Designing a minibinder for a cyanobacterial peptidase C39 domain-containing protein

How can a small helical protein cover a sheet of greasy side chains while also suiting the loops around it, with their prolines, aromatic rings, acids and exposed backbone? That is the problem posed by this site on a peptidase C39 domain-containing protein from Cyanophyceae.

Target sequence: MSFLGQNQAKLSSWQFIEMWVDPTSDLPYVLMLVGDVDGSYKIYDPTEGYKIVYSEQDYEKVKDFLLEDEYVQIGNRYQEDERNPLVA

Starting binder, 71 residues: SPARRYHVAAIRSFLERLPGAPRLAARYARLFDRFWDLVQRVLNGDDEEEEDPENARLLRLIRARLARRRQ

Computed backbone of the complex, before any changes:
């Protein structure tokens, strides 16, 4: 018997989501960049759930973290304005 | 391919459990799936014309990255 944890996402107050991919290997890889309402910017590896891979208070630093490993953004940034964009 | 399906499923799971974002899960899983296909097209030497502007942008980026790697 397994009891799967009901770990709801800890990102209940996100402002936007971006998907970034690495095209430089024969196995493309994905990282998710999430901007939280608290002014932090976090990178997640979807295969690791909601553990924070990298976090900064400056979007350009988080973006540089991705760019140094040659990630590119695919799709548009998705903003969920209806989900309390000014409140955590 | 098993790796492709694994990453697509991981994207879906991540977004389906994120409050306010479940409707994005299929969209973003499909975007990554398409990205995988574009990488394969470049690796296979396919230069078929691409009508979608975003796919065309991605193909240019993939080609540029891979060209640098061959240096």
């Amino acid at each position: 018997m397994s009891f799967l944890g009901q770990n709801q996402a800890k990102l209940s107050s996100w402002q936007f989501i971006e998907m970034w991919v690495d095209p430089t290997s024969d196995l493309p890889y994905v990282l998710m960049l999430v901007g939280d309402v608290d002014g932090s910017y976090k990178i997640y590896d979807p295969t690791e759930g909601y553990k924070i891979v990298y976090s900064e208070q400056d979007y350009e630093k988080v973006k540089d973290f991705l760019l140094e490993d040659e990630y590119v953004q695919i799709g548009n940034r998705y903003q969920e304005d209806e989900r309390n964009p000014l409140v955590a | 391919s098993p790796a492709r399906r694994y990453h697509v499923a991981a994207i879906r799971s991540f977004l389906e459990r994120l409050p306010g974002a479940p409707r994005l899960a299929a969209r973003y899983a499909r975007l990554f799936d398409r990205f995988w296909d574009l990488v394969q097209r470049v690796l296979n030497g396919d230069d078929e014309e691409e009508e979608d502007p975003e796919n065309a942008r991605l193909l240019r980026l993939i080609r540029a990255r891979l060209a640098r790697r061959r240096q």

Every structure here is computed, and every binding outcome is inferred from those models rather than measured. Each round alters the current lead, initially the starting binder. Residues belong to the binder unless assigned to the target.

1. Leu43, in helix 2, has no steady target contact. If we swap in Leu43Arg, does the binder hold on any differently? Result: Yes, it is predicted to lose hold, and the change is dropped. Arginine only grazes the target's Pro23 to Asp26 loop, perhaps too loosely to repay confining a flexible, charged side chain.

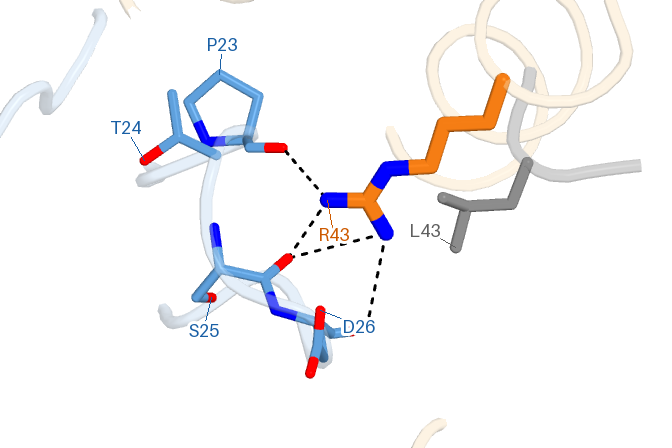
Leu43Arg beside target Pro23 to Asp26, with the old side chain gray, the new one orange and target residues blue. The close-ups each come from a single predicted structure, whose polar contacts are dashed; the text counts only contacts that most of the models share.

2. Leu15, in helix 1, rests on target Met32. Does Leu15Tyr make the binder stickier? Result: No, it is predicted to be far less sticky, so leucine stays. No reliable binding arrangement emerges; the larger ring may simply not fit.

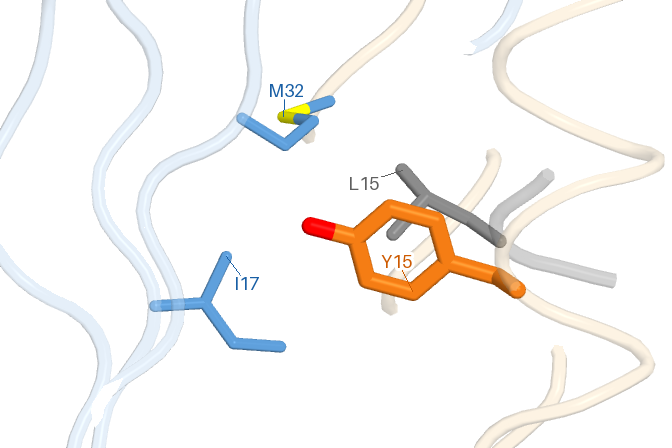
Leu15Tyr with target Ile17 and Met32.

3. Ile11 in helix 1 meets target Val30, and Leu24 in helix 2 meets target Tyr78. Does binding rise after Ile11Phe + Leu24Met? Result: No, predicted binding falls sharply, and both are discarded. The binder cannot be placed with confidence. Crowding at position 11 is plausible, but neither change is tested alone.

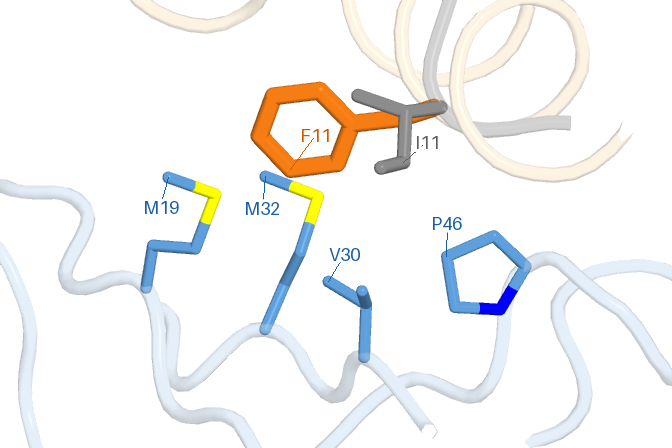
Ile11Phe with target Met19, Val30, Met32 and Pro46.

4. Leu24 lies against target Tyr78. Does Leu24Ile alter the binder's hold? Result: Yes, it holds on better in the model and becomes the current lead. Isoleucine keeps the same partner, while Ile11 gains target Met19 and Tyr28 loses target Met32. Branching nearer the backbone may subtly adjust the packing.

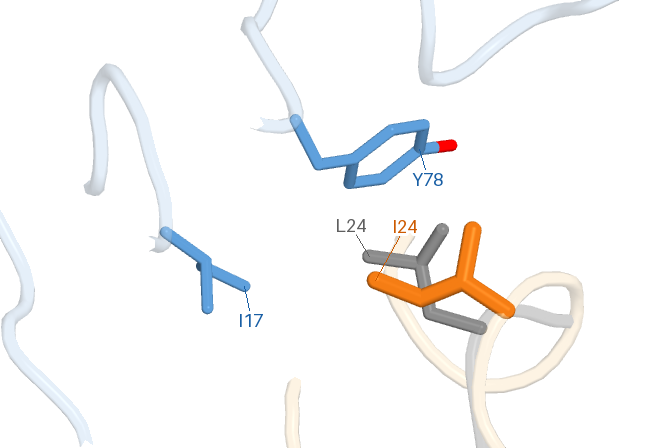
Leu24Ile with target Ile17 and Tyr78.

5. Pro19, in the loop after helix 1, touches target Ser12 and makes a backbone hydrogen bond to target Trp14. Does Pro19Asp make the binder stickier? Result: No, it is predicted to be less sticky, so proline stays. Aspartate keeps both contacts and adds a backbone bond to target Arg83. Contacts do not explain the loss; proline's stiffness may matter.

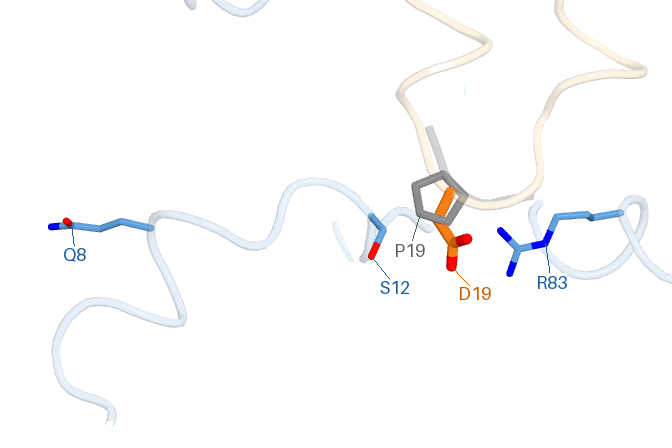
Pro19Asp with target Gln8, Ser12 and Arg83.

6. Leu18 in helix 1 brushes target Leu11, Trp14 and Ile17; Trp36 in helix 2 covers target Leu27 and Pro28. Does binding rise after Leu18Gln + Trp36Met? Result: No, computed binding falls steeply, and neither is kept. Gln18 meets target Trp14 and Ile17, while Met36 retains only target Pro28. An amide among greasy groups, the missing ring, or both could be responsible.

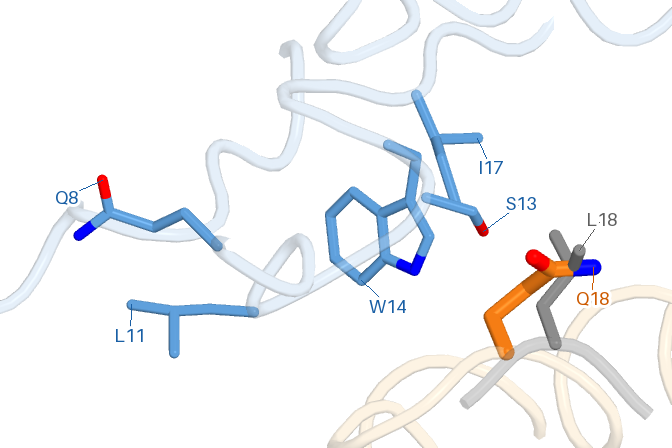
Leu18Gln with target Leu11, Trp14 and Ile17.

7. His7, in helix 1, touches target Thr47. With His7Gln, does the binder hold on any differently? Result: Not really; predicted hold is about the same, and histidine stays. Glutamine meets target Tyr29 and hydrogen-bonds to the backbone of target Pro28 and Val30. These bonds may only replace ones made with water.

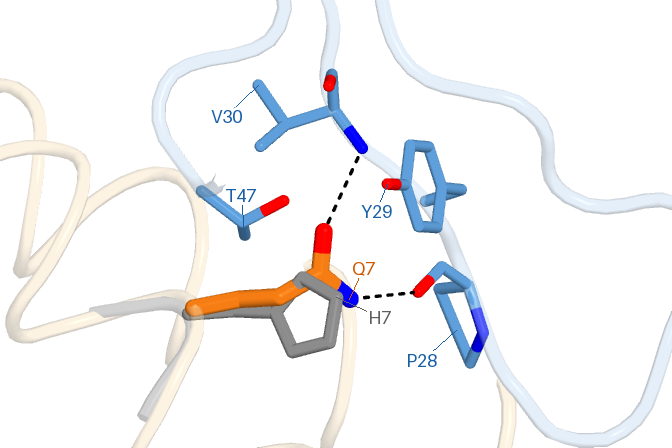
His7Gln with target Pro28, Tyr29, Val30 and Thr47.

8. In helix 2, Phe32 sits on target Val21, Pro28, Tyr29 and Val30, and Leu43 now touches target Asp26. Does Phe32Tyr + Leu43Arg make the binder stickier? Result: Yes, it is predicted to be stickier, and both enter the current lead. Tyr32 lies against target Met19, Val21, Pro28 and Val30 and hydrogen-bonds to that proline's backbone. Arg43 bonds to the backbone of target Pro23, Ser25 and Asp26. Since arginine hurt in round 1, its value seems to depend on its surroundings.

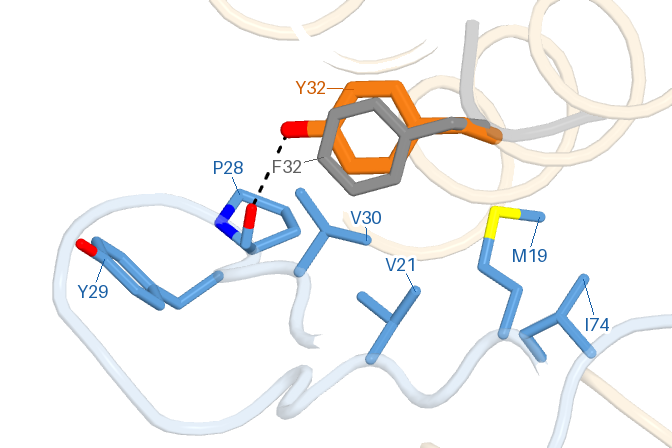
Phe32Tyr with target Met19, Val21, Pro28 and Val30.

9. Tyr32 bonds to target Pro28, and Arg69, near the binder's end, bonds to target Thr24. Does binding rise after Tyr32Phe + Arg69Glu? Result: No, predicted binding falls, and the current lead stands. Both new side chains still touch the target, but both hydrogen bonds vanish. Either loss could matter.

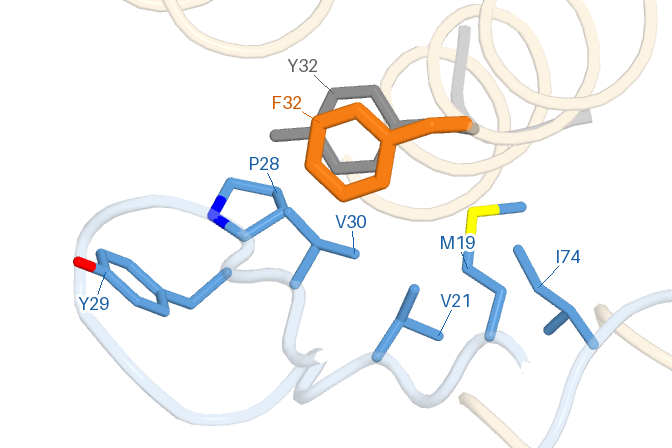
Tyr32Phe with target Met19, Val21, Pro28 and Val30.

10. Phe35, in helix 2, covers target Val21, Pro23 and Ile74. If we swap in Phe35Glu, does the hold change? Result: Yes, the modelled binder loses hold, so phenylalanine stays. Glutamate gives up target Pro23, and Arg43 loses its bonds to target Pro23 and Asp26. A charge probably suits this nonpolar patch poorly.

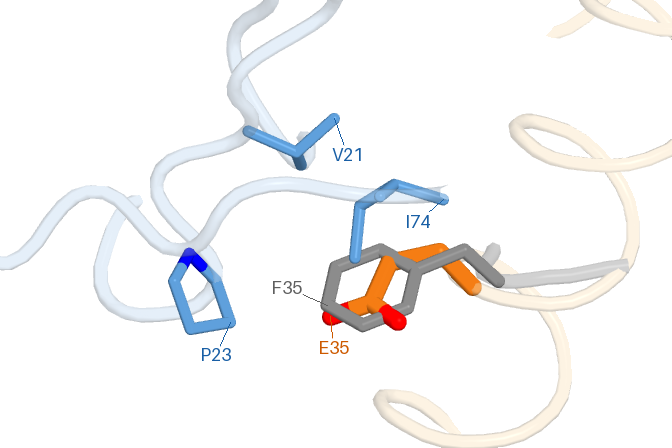
Phe35Glu with target Val21, Pro23 and Ile74.

11. Ile11 touches target Met19, Val30 and Met32; Leu18 touches target Leu11 and Tyr50; loop residue Gly20 skims target Trp14, Tyr78 and Arg83. Does Ile11Val + Leu18Met + Gly20Val make the binder stickier? Result: Yes, it is predicted to be stickier, and all three join the current lead. Val11 keeps only target Val30, Met18 reaches target Trp14, Ile17, Val34 and Tyr50, and Val20 settles against target Trp14 and Tyr78. Fuller coverage of these rings may explain the gain, though no single change can be credited.

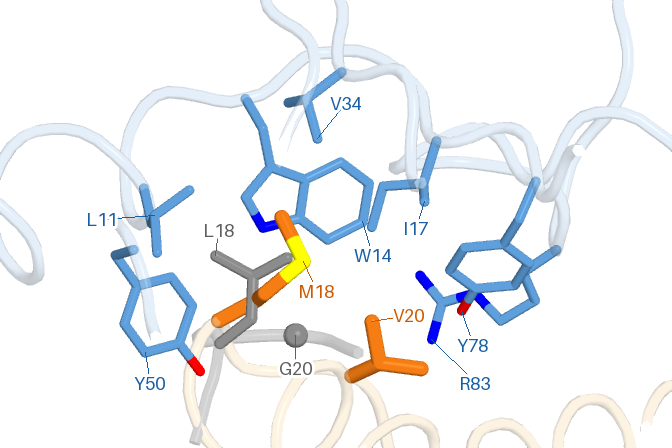
Leu18Met + Gly20Val with target Trp14, Ile17, Val34, Tyr50 and Tyr78.

12. In helix 1, Ser13 grazes target Tyr50, while Phe14 nestles among target Met32, Tyr44, Pro46 and Tyr50. Does binding rise after Ser13Phe + Phe14Gln? Result: No, predicted binding falls sharply, and both are dropped. Phe13 finds no steady partner, Gln14 keeps only target Pro46 and a backbone bond to target Tyr50, and the binder shifts. A ring next door apparently cannot replace the one at 14.

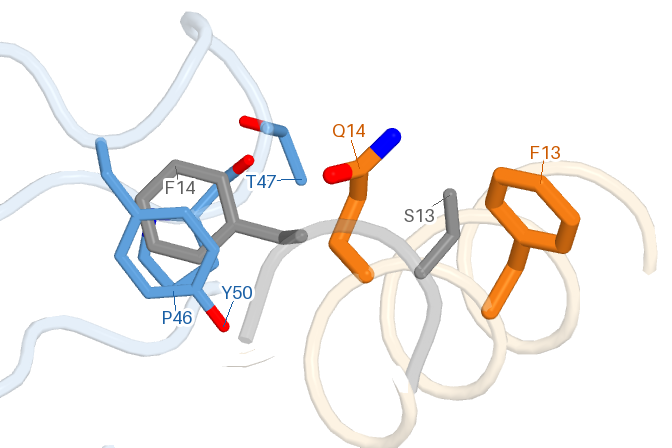
Ser13Phe + Phe14Gln with target Pro46, Thr47 and Tyr50, the old binder overlaid on the new pose.

13. Met18 and Val20 share target Trp14, among other partners, and Phe35 covers target Val21, Pro23, Val72 and Ile74. Does Met18Phe + Val20Ala + Phe35Met alter the hold? Result: Yes, the binder is predicted to lose hold, and none is kept. Phe18 touches only target Tyr44 and Tyr50, Ala20 has no steady contact, and Met35 retains target Val21 and Ile74. Thinner coverage of either patch could be the cause.

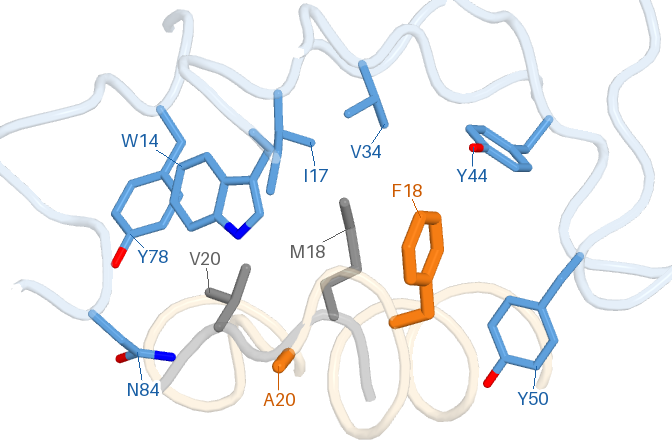
Met18Phe + Val20Ala with target Trp14, Tyr44, Tyr50 and Tyr78.

14. Val11 touches target Val30, Phe14 sits by target Met32 and Tyr44, and Tyr32 bonds to target Pro28. Does Val11Ile + Phe14Lys + Tyr32Phe make the binder stickier? Result: No, it is far less sticky in the model, and the current lead stands. The binder shifts: Ile11 adds target Pro28, Lys14 loses target Met32 and Tyr44, and Phe32 lacks the hydrogen bond. The resemblance to round 12 suggests, without proving, that losing Phe14 is costly.

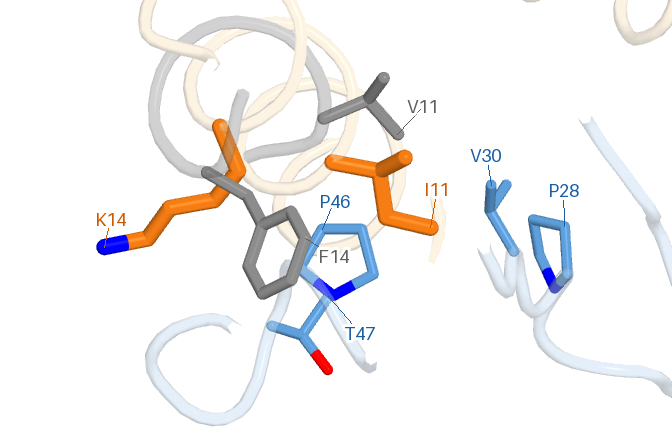
Val11Ile + Phe14Lys with target Pro28, Val30, Pro46 and Thr47, the old binder overlaid on the new pose.

15. Arg43 bonds to the backbone of target Pro23, Ser25 and Asp26; Ile62 in helix 3 touches target Pro23. Does binding rise after Arg43Leu + Ile62Val? Result: No, computed binding falls, and both are discarded. Leu43 rests on target Asp26 without those bonds, and Val62 scarcely reaches target Pro23. Both losses may contribute.

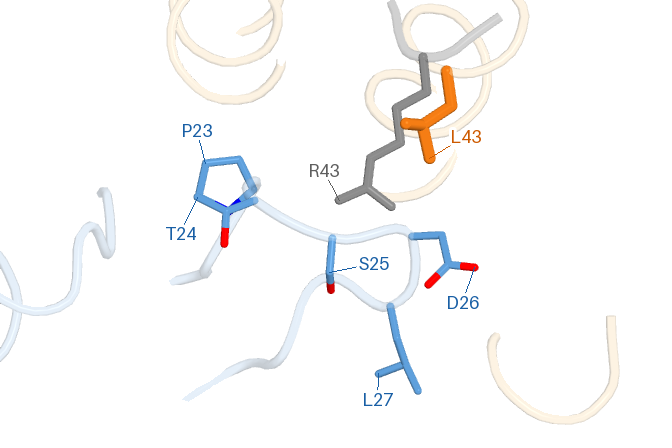
Arg43Leu with target Pro23 to Leu27.

16. Ala10 in helix 1 meets target Pro46 and Thr47, Tyr32 bonds to target Pro28, and Arg68 in helix 3 forms a salt bridge with target Glu70. With Ala10Val + Tyr32Trp + Arg68Phe, is the hold any different? Result: Yes, predicted hold weakens, and none is kept. The binder shifts and Val10 loses steady contact. Trp32 still packs but lacks the hydrogen bond, and Phe68 cannot form the bridge. Extra bulk may be displacing helix 1.

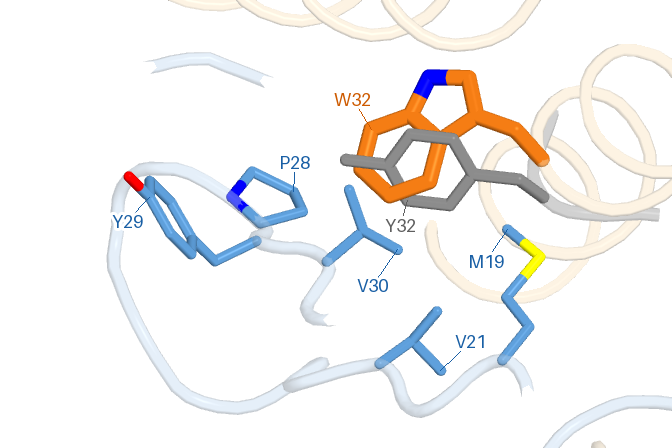
Tyr32Trp with target Met19, Val21, Pro28, Tyr29 and Val30.

17. Met18 touches target Trp14, Ile17, Val34 and Tyr50. Tyr28 in helix 2 touches target Met19 and Tyr78 and bonds to the backbone of target Asn76. Does Met18Ile + Tyr28Gln make the binder stickier? Result: No, it is predicted to be about equally sticky, and the current lead stays. Ile18 loses only target Tyr50, while Gln28 just brushes target Met19. Tyr28 may be dispensable, or gains elsewhere, such as Val11 meeting target Met32, may compensate.

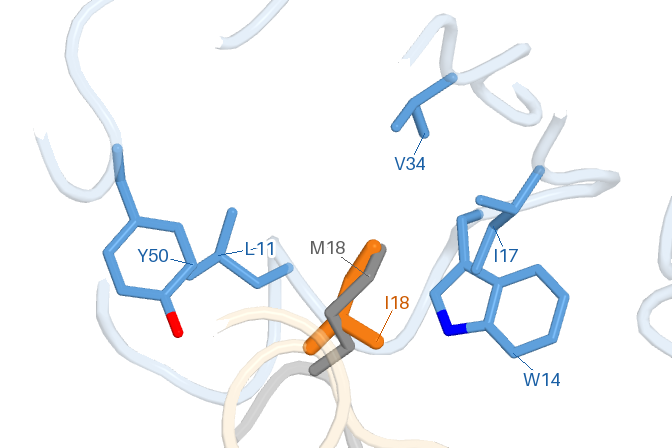
Met18Ile with target Trp14, Ile17, Val34 and Tyr50.

18. Ile24 leans on target Tyr78, and Phe35 on target Val21, Pro23, Val72 and Ile74. Does binding rise after Ile24Met + Phe35Tyr? Result: No, predicted binding falls, and both are dropped. Met24 keeps its partner, Tyr35 trades target Val72 for target Pro28, and Arg65 loses its salt bridge to target Glu70. Added flexibility or a poorly placed hydroxyl could be at fault.

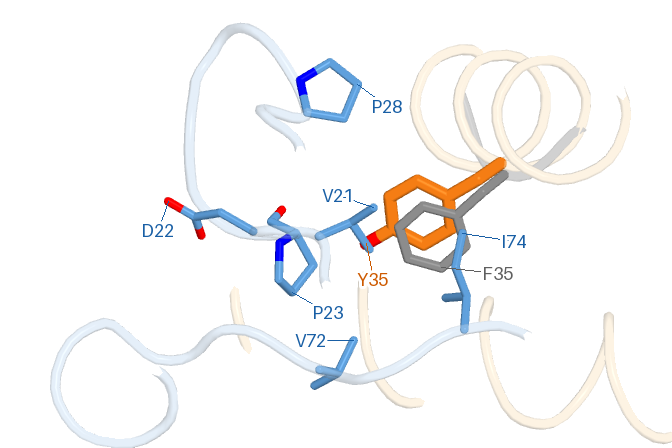
Phe35Tyr with target Val21, Pro23, Pro28, Val72 and Ile74.

The best design overall comes from round 11 and carries Ile11Val + Leu18Met + Gly20Val + Leu24Ile + Phe32Tyr + Leu43Arg. It is predicted to bind far better than the start, with a confidently modelled interface.

Final sequence: SPARRYHVAAVRSFLERMPVAPRIAARYARLYDRFWDLVQRVRNGDDEEEEDPENARLLRLIRARLARRRQ

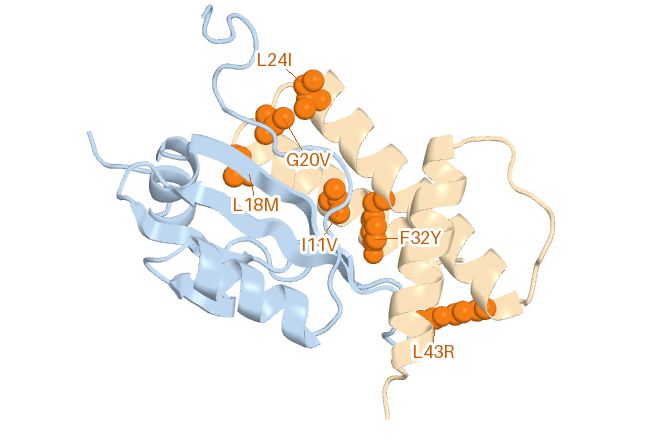
The final complex, with the target pale blue, the binder pale orange and side chains that differ from the start as orange spheres.

What does this target want? The predictions favor a closely fitted nonpolar face on helices 1 and 2. In helix 1, that means Phe14 among target Met32, Tyr44, Pro46 and Tyr50, a small residue at 10, and aliphatic side chains at 11 and 15. Methionine or perhaps isoleucine at 18, Pro19, Val20 and Ile24 suit the region around target Trp14 and Tyr78. Further along helix 2, Phe35 covers target Val21, Pro23 and Ile74, and Trp36 covers target Leu27 and Pro28.

For polar contacts, the predictions favor Tyr32 and Arg43 together, bonding to the backbone of the target's Pro23 to Pro28 loop, with Arg65 and Arg68 facing target Glu70. They argue against tyrosine at 15 and acids at 19 or 35. On the less certain evidence of combined changes, they also discourage rings at 11 or 18, polar residues at 14 or 18, and extra bulk at 10 or 32.